The starting design is a nanobody (VHH) of 121 residues with no well-defined position on its target, a DUF4248 domain-containing protein from Larkinella terrae. All structures and effects on binding described here are model predictions, and experiments might show otherwise.

The target sequence, which may cover just one domain, is: MVTTMKKQGPGFRKKVNLFEYDPNRIAFETAYKSFGRSHRQIARQEFCKIHGIQEHTFRAKLCGVQKTYEREAQWMQLFDPYTQAMA

The starting nanobody sequence is: EVQLVESGGGLVQPGGSLRLSCAASGRSFSIVHSGWFRQAPGKGRELVASIRSIGGRTYYPDSVEGRFTISRDNAKRMVYLQMNSLRAEDTAVYYCAAIVRDDEGGYEIYWGQGTQVTVSS

Backbone model:
């Protein structure tokens, strides 16, 4: 039996969002925050509608508490909230 | 139903050029946004170009800015990617993607099957 490594002190790990450094989360957040503030609402509403999620889930994806899937990041990267629906 | 089909990939030497094409087909559809993504072996898929349906505004990440140009021909339902000054790191499968407005007022993304681009000396 190797040295019992019980030296992990208090506060070893706190407030770690599981997906904070996930490349999909980073791509998703980067695309979303590239929009002007008034247009982020449009992007958020359409994302939630097409992916069937609530706004609190959207916020959890942005900060990395919940997983952002590759298809979700790709959708946000391609979506342009400045375009009118009636093309 | 919308179908996207890419073409124009191949083997090219560093510094060379390729032009990718994406043909969109289907009945009664409206493409709102178009773009190109690429995926290198062992890596995630990344956006390399997009073009808006209104106004023709384009976007490129820094890694391809000045070398890649996206364009479209609405009459022919085509999207193109001109790739110049190609480098080994541009080797990837390139995918055409489009967002189409559905009958529920939502925006769904469609993908082509991909075309291989290999830049090798």
């Amino acid at each position: 039996m190797v040295t019992t490594m019980k030296k992990q002190g208090p506060g070893f790990r706190k407030k770690v969002n599981l997906f904070e450094y996930d490349p999909n989360r980073i791509a998703f957040e980067t695309a979303y925050k590239s929009f002007g503030r008034s247009h982020r609402q449009i992007a958020r509403q359409e994302f939630c509608k097409i992916h069937g999620i609530q706004e609190h889930t959207f916020r959890a994806k942005l900060c990395g508490v919940q997983k952002t899937y590759e298809r979700e990041a790709q959708w946000m990267q391609l979506f342009d909230p400045y375009t009118q629906a009636m093309a | 139903e919308v179908q996207l089909v890419e073409s124009g990939g191949g083997l090219v030497q560093p510094g060379g050029s390729l032009r990718l094409s994406c043909a969109a087909s289907g009945r009664s559809f409206s493409i709102v946004h178009s773009g190109w993504f690429r995926q290198a072996p062992g890596k995630g898929r990344e956006l390399v170009a997009s073009i808006r349906s209104i106004g023709g505004r384009t976007y490129y990440p820094d890694s391809v800015e000045g070398r890649f140009t996206i364009s479209r021909d609405n009459a022919k339902r085509m999207v193109y990617l001109q790739m110049n000054s190609l480098r080994a790191e541009d080797t990837a499968v390139y995918y055409c993607a489009a967002i189409v407005r559905d009958d529920e007022g939502g925006y769904e993304i469609y993908w082509g099957q991909g075309t291989q681009v290999t830049v090798s000396s």

Residues are numbered sequentially along each chain, not by an antibody scheme. Substitutions are always in the nanobody, and each mutant is compared with the parent, the best design up to that point.

I109→M alters a CDR3 residue whose contacts are unknown, since the starting placement is uncertain. The substitution is predicted to be helpful, and the mutant becomes the parent. The nanobody now settles with M109 against Q74, W75 and L78 on a target helix. Flexible, unbranched methionine may adapt to this largely nonpolar patch more easily than isoleucine does in this background.

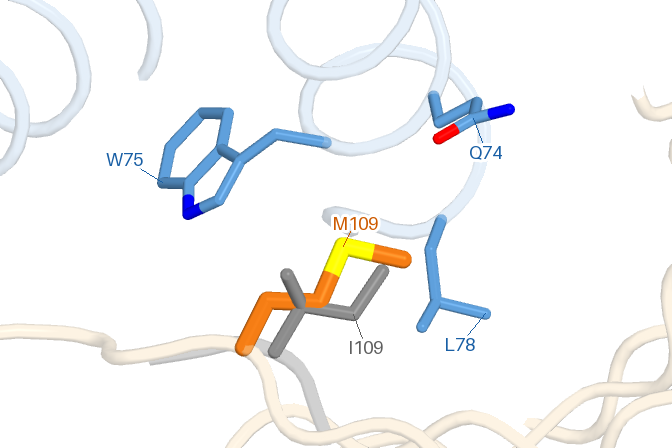
I109→M near target Q74, W75 and L78, with the old side chain in gray, the new one in orange and target residues in blue. Only one of the repeated predictions is pictured each time, with dashes for its possible hydrogen bonds; the text goes by what most predictions agree on, which may be fewer bonds.

M109→F puts an aromatic ring in place of the methionine lying against target Q74, W75 and L78. It is predicted to be very harmful. The nanobody can no longer be placed reliably, perhaps because the rigid ring is too bulky for that space.

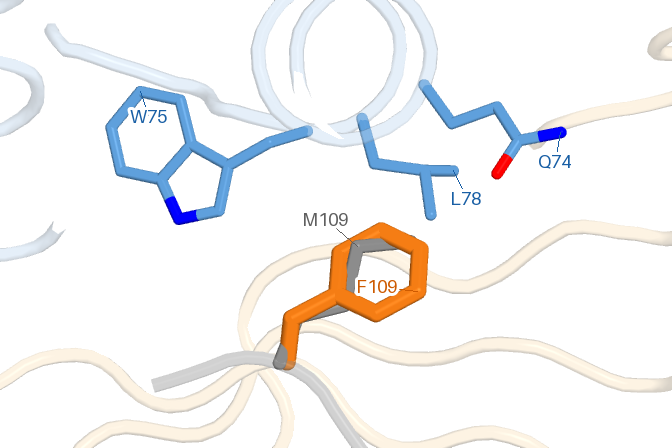
M109→F with target Q74, W75 and L78.

In S34→G + D102→N + Y107→E, the original S34 (CDR1) grazes target L78 and D102 (CDR3) grazes I50. Y107 (CDR3) rests on target E46 and F79, with its backbone hydrogen-bonded to W75. The prediction is that the combination is very harmful. No clear binding mode remains. Trading a ring for a negative charge beside target E46 is a plausible cause, although the other substitutions may contribute.

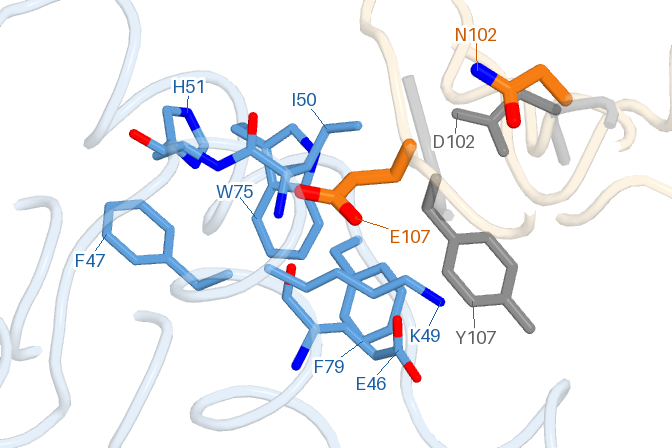
Y107→E and D102→N, with the mutant overlaid on the parent's pose, near target residues including E46, I50, W75 and F79.

A98→Q + E104→R + Y107→K changes the same tyrosine, along with A98, at the edge of target L78, and E104, whose backbone hydrogen-bonds to target K49. This set is predicted to be harmful. K107 keeps the tyrosine's contacts and adds a salt bridge to target E46, while Q98 still only brushes L78. R104 loses the bond to K49, and nanobody L47 leaves target Q77. The new charge pair evidently does not offset the combined costs.

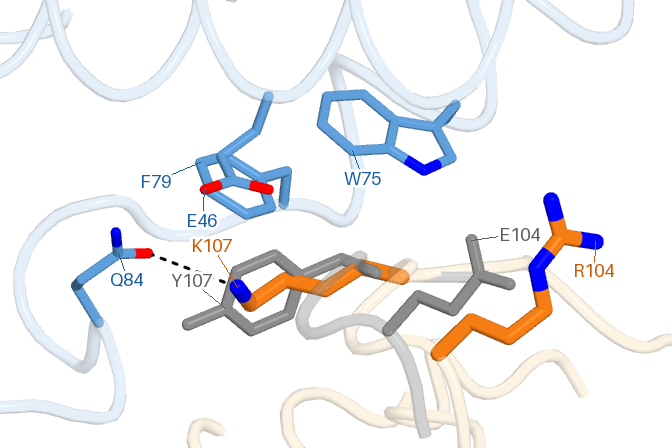
Y107→K and E104→R with target E46, W75, F79 and Q84.

I99→M replaces a CDR3 isoleucine seated against target W75, L78 and F79. Predicted to be very helpful, it joins M109 in the new parent. M99 touches the same residues, but its surroundings shift. Nanobody V32 reaches target T83, F37 reaches L78, and H33 gives up its contacts with F79 and D80 for a hydrogen bond to the L78 backbone. The unbranched side chain probably lets CDR1 and the framework seat more closely.

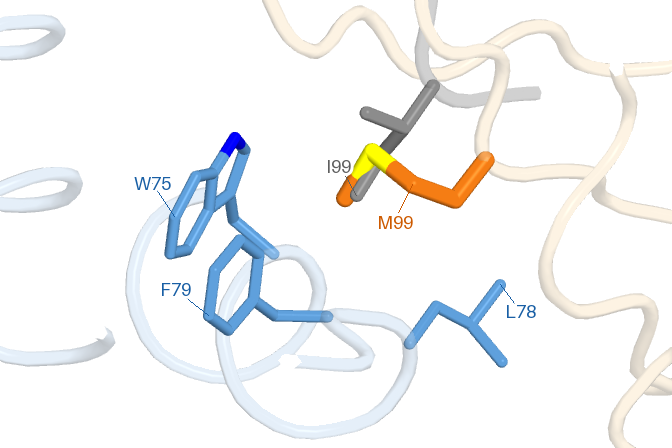
I99→M with target W75, L78 and F79.

I54→K introduces a charge in CDR2, where isoleucine leans on target T83. The change is predicted to be very harmful. K54 finds no lasting partner, and both the contact of nanobody V32 with T83 and the H33 hydrogen bond disappear. A nonpolar residue here may help hold neighboring CDR1 against the target.

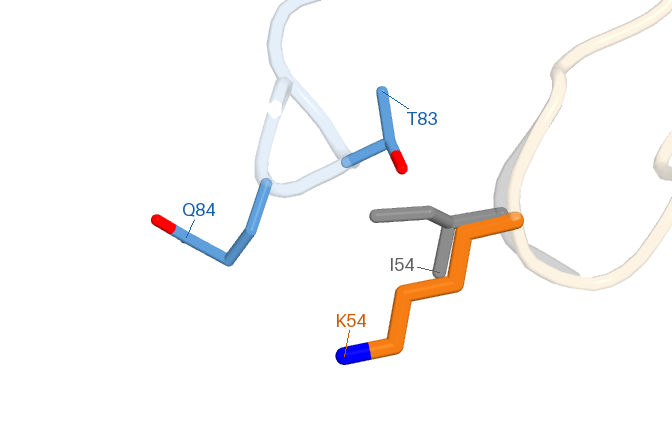
I54→K near target T83 and Q84, with the parent overlaid on the mutant's pose.

M99→L exchanges the methionine on target W75, L78 and F79 for another nonpolar residue of similar size. This is predicted to be very harmful. Leucine reaches the same partners, yet the V32 contact with target T83 and the H33 hydrogen bond are lost, as is the contact of nanobody R52 with target Y82. Both leucine and isoleucine are branched, which suggests that shape matters here beyond hydrophobicity.

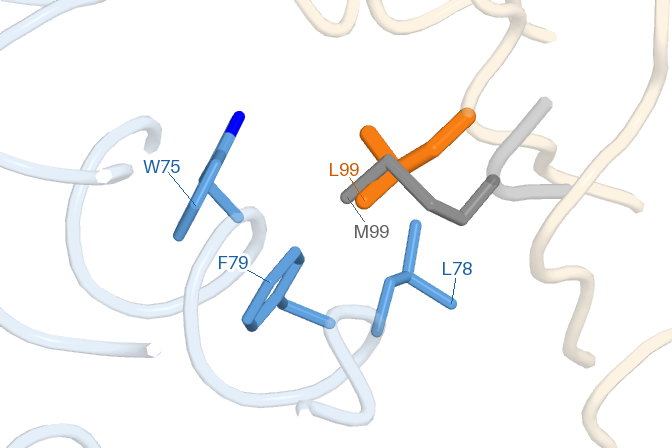
M99→L with target W75, L78 and F79.

Y107→G removes the side chain that covers target E46 and F79. Its loss is predicted to be very harmful. The nanobody's position becomes uncertain, probably because glycine both strips away a broad contact surface and loosens CDR3.

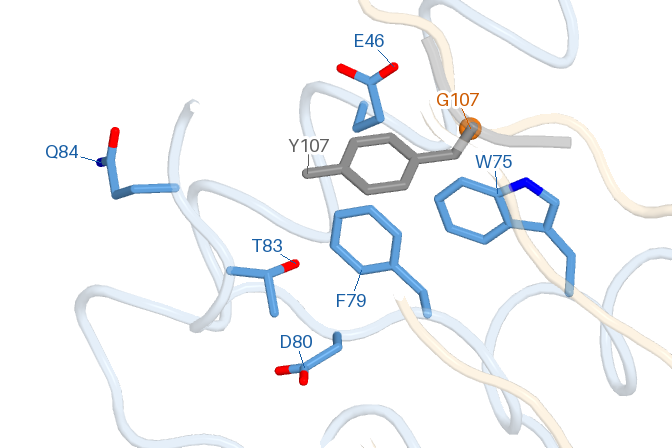
Y107→G with target residues including E46, F79, T83 and Q84.

H33→T + E104→S + M109→L spans CDR1 and CDR3. H33 touches target L78 and hydrogen-bonds to its backbone, E104 has no persistent partner in this parent, and M109 meets target Q74, W75 and L78. Together the substitutions are predicted to be helpful, and all pass into the parent. T33 preserves both histidine interactions with a smaller side chain, S104 stays free, and L109 keeps Q74 and L78 but not W75. Nanobody Y107 gains a hydrogen bond to target T83, while R52 leaves Y82. The benefit cannot be assigned to any single substitution.

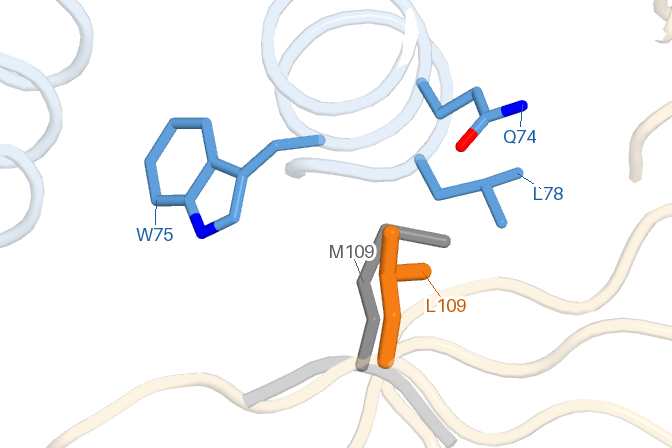
M109→L with target Q74, W75 and L78.

R52→K + L109→I shortens a basic CDR2 residue and restores the original isoleucine in CDR3. R52 lies against target F35 and D80, forming a salt bridge with the latter, and L109 touches target Q74 and L78. The pair is predicted to be helpful and is carried forward. K52 stays against D80 but trades the salt bridge for a hydrogen bond to the target F79 backbone. I109 keeps leucine's partners, nanobody I54 gains target Y82, and Y107 loses W75. Lysine may fit this target loop better, though its effect is not isolated.

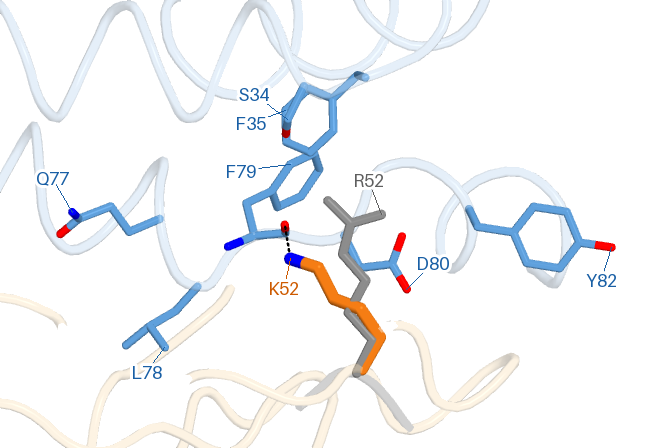
R52→K with target residues including F35, F79, D80 and Y82.

I54→F enlarges the residue that now spans target Y82 and T83. It is predicted to be harmless but no improvement, so the parent is kept. F54 retains only Y82, and nanobody R101 and Y107 lose their hydrogen bonds to T83. Given the lysine result, nonpolar character seems more important here than exact shape.

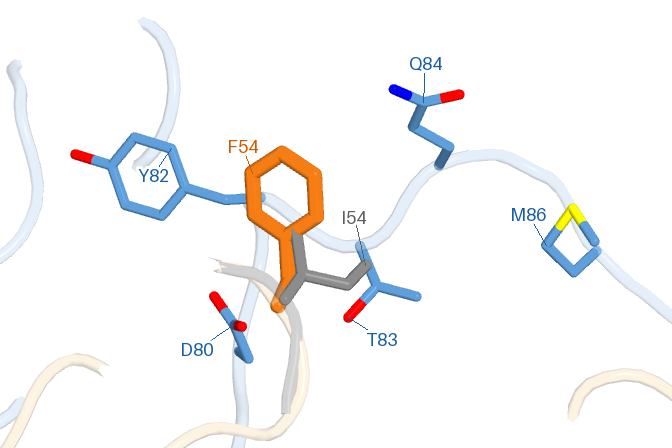
I54→F with target D80, Y82, T83, Q84 and M86.

T33→V puts a methyl in place of the hydroxyl on a residue that touches target L78 and hydrogen-bonds to its backbone. The substitution is predicted to be very harmful. Valine still touches L78 but cannot make the bond. Nanobody V32 also loses target D80 and T83, and K52 loses its bond to F79. Because threonine and valine are nearly identical in shape, the missing polar group is the likely cause.

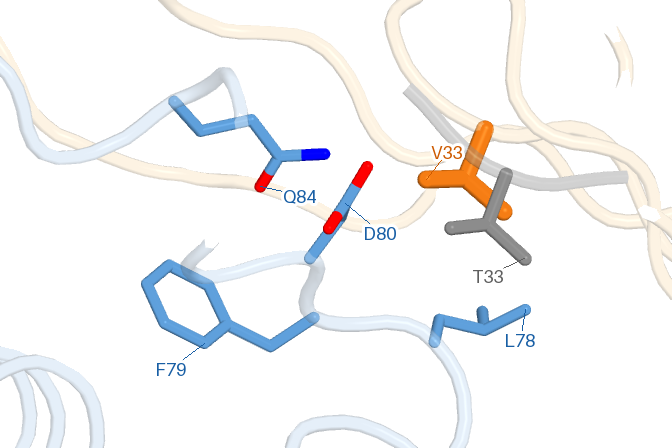
T33→V with target L78, F79, D80 and Q84.

Y107→F also removes a hydroxyl, from a tyrosine that lies on target E46 and F79 and hydrogen-bonds to T83 and Q84. Here the change is predicted to be harmless, with no gain over the parent. The bonds vanish, but the ring keeps its partners and adds target I50. Nanobody I54 also reaches target M86, and R57 forms a salt bridge with D80. The ring appears to matter more than its hydroxyl, although these new contacts may compensate.

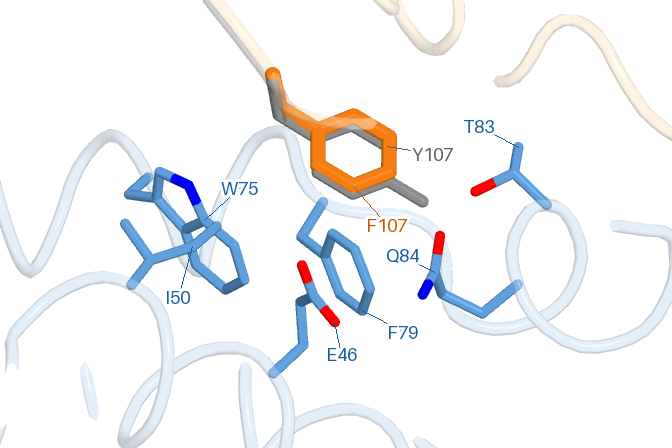
Y107→F with target E46, I50, W75, F79, T83 and Q84.

G35→V adds a side chain at the end of CDR1, where glycine only skims target L78. The addition is predicted to be harmful. V35 makes fuller contact with L78, and nanobody F37 and K52 both gain interactions with target Q77. These contacts do not explain the loss, but valine may crowd the interface or strain the nanobody.

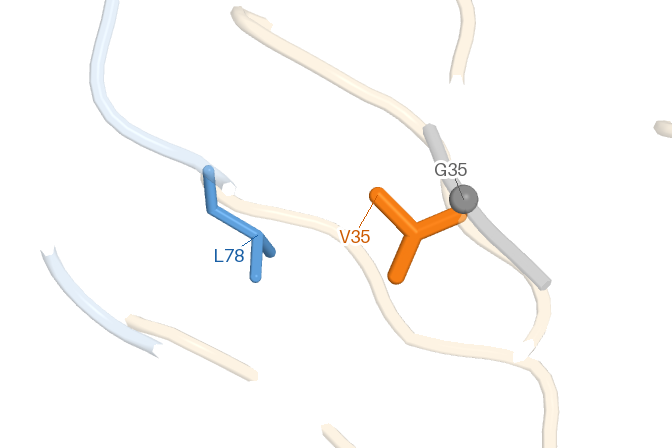
G35→V with target L78.

R101→K swaps basic residues at a CDR3 position that hydrogen-bonds to the target T83 backbone. The swap is predicted to be harmless, leaving the parent in place. K101 makes the same bond, so either long donor side chain seems to serve.

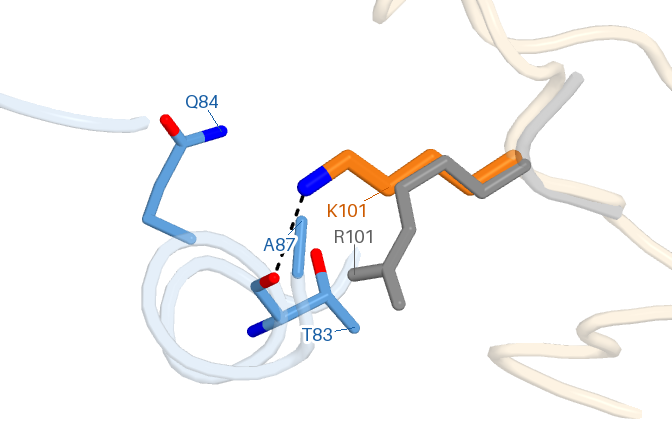
R101→K with target T83, Q84 and A87.

V32→S + G35→I + M99→V alters the valine on target D80 and T83, the glycine beside L78, and the methionine on W75, L78 and F79. This mutant is predicted to be very harmful to binding. The nanobody adopts a different pose, with I35 on target T30, V99 on A27 and S32 just reaching Q77. Added bulk at 35 and branching at 99 have each been unfavorable alone, so both may contribute.

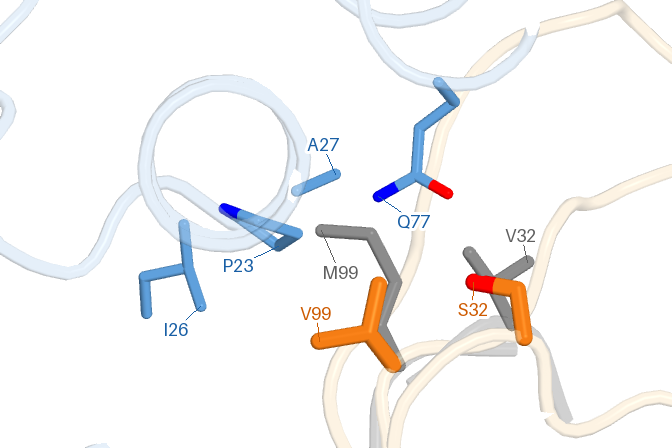
M99→V and V32→S near target P23, I26, A27 and Q77, with the parent overlaid on the mutant's pose.

S34→T + M99→S + I109→P changes the same methionine, together with I109, which meets target Q74 and L78, and S34, which has no stable partner. These substitutions are jointly predicted to be harmful. T34 remains free, P109 keeps only L78, and S99 touches L78 and hydrogen-bonds to its backbone but no longer reaches W75 or F79. The bond probably cannot replace the lost nonpolar contact, and proline may also distort CDR3.

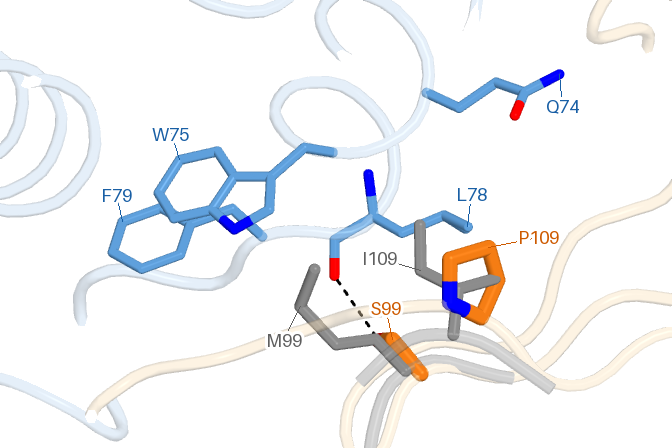
M99→S and I109→P with target Q74, W75, L78 and F79.

T33→I places a larger nonpolar residue where threonine touches target L78 and bonds to its backbone. The effect is predicted to be very harmful. The mutant has no dependable placement. Like valine, isoleucine lacks the side-chain hydrogen bond that histidine and threonine both supply, which is the likely reason.

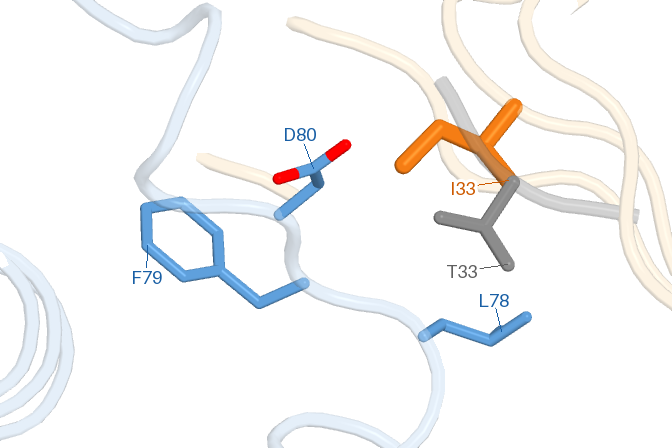
T33→I with target L78, F79 and D80.

I109→T puts a smaller, polar residue where isoleucine meets target Q74 and L78. It is predicted to be harmless, without displacing the parent. T109 makes only glancing contact with L78, while nanobody K52 gains a hydrogen bond to the target Q77 backbone. Position 109 seems to matter less once the rest of the interface is established.

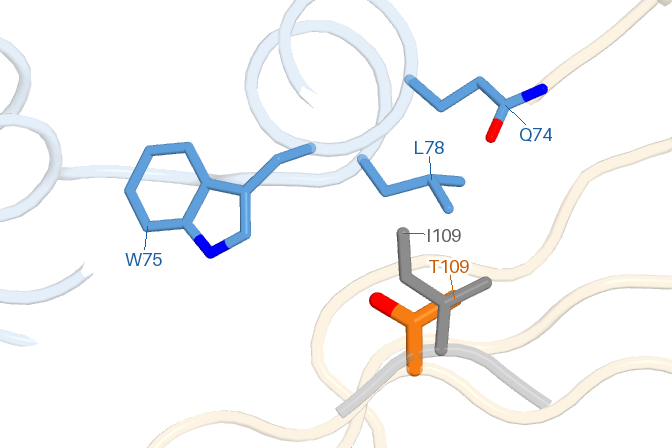
I109→T with target Q74, W75 and L78.

The best design overall carries H33→T + R52→K + I99→M + E104→S, with position 109 back at isoleucine. It has a well-defined modelled interface and is predicted to bind far better than the starting design.

Its sequence is: EVQLVESGGGLVQPGGSLRLSCAASGRSFSIVTSGWFRQAPGKGRELVASIKSIGGRTYYPDSVEGRFTISRDNAKRMVYLQMNSLRAEDTAVYYCAAMVRDDSGGYEIYWGQGTQVTVSS

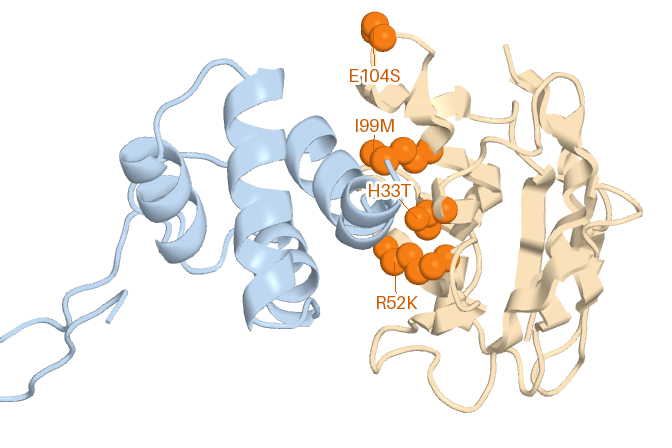
The final complex, with the target in pale blue, the nanobody in pale orange and side chains that differ from the start as orange spheres.

The predictions favor a binder that covers the target's nonpolar W75, L78 and F79 and hydrogen-bonds to the exposed backbone nearby. The clearest preferences are for unbranched methionine at nanobody position 99, a hydrogen-bonding residue such as threonine at 33, and an aromatic ring at 107 over target E46 and F79. Position 54 suits a nonpolar side chain near target Y82, and 101 accepts arginine or lysine. Lysine at 52 bonds to the F79 backbone, though it is tested only with another substitution. Nanobody V32 covers target D80 and T83, while framework F37, L47 and W111 rest along the helix bearing Q74, Q77 and L78.

The same predictions argue against branched residues at 99, purely nonpolar ones at 33, lysine at 54, loss of the ring at 107, and added bulk at 35. Position 109 is more forgiving, though phenylalanine there is disfavored. An extra contact or salt bridge is not in itself a sign of better predicted binding.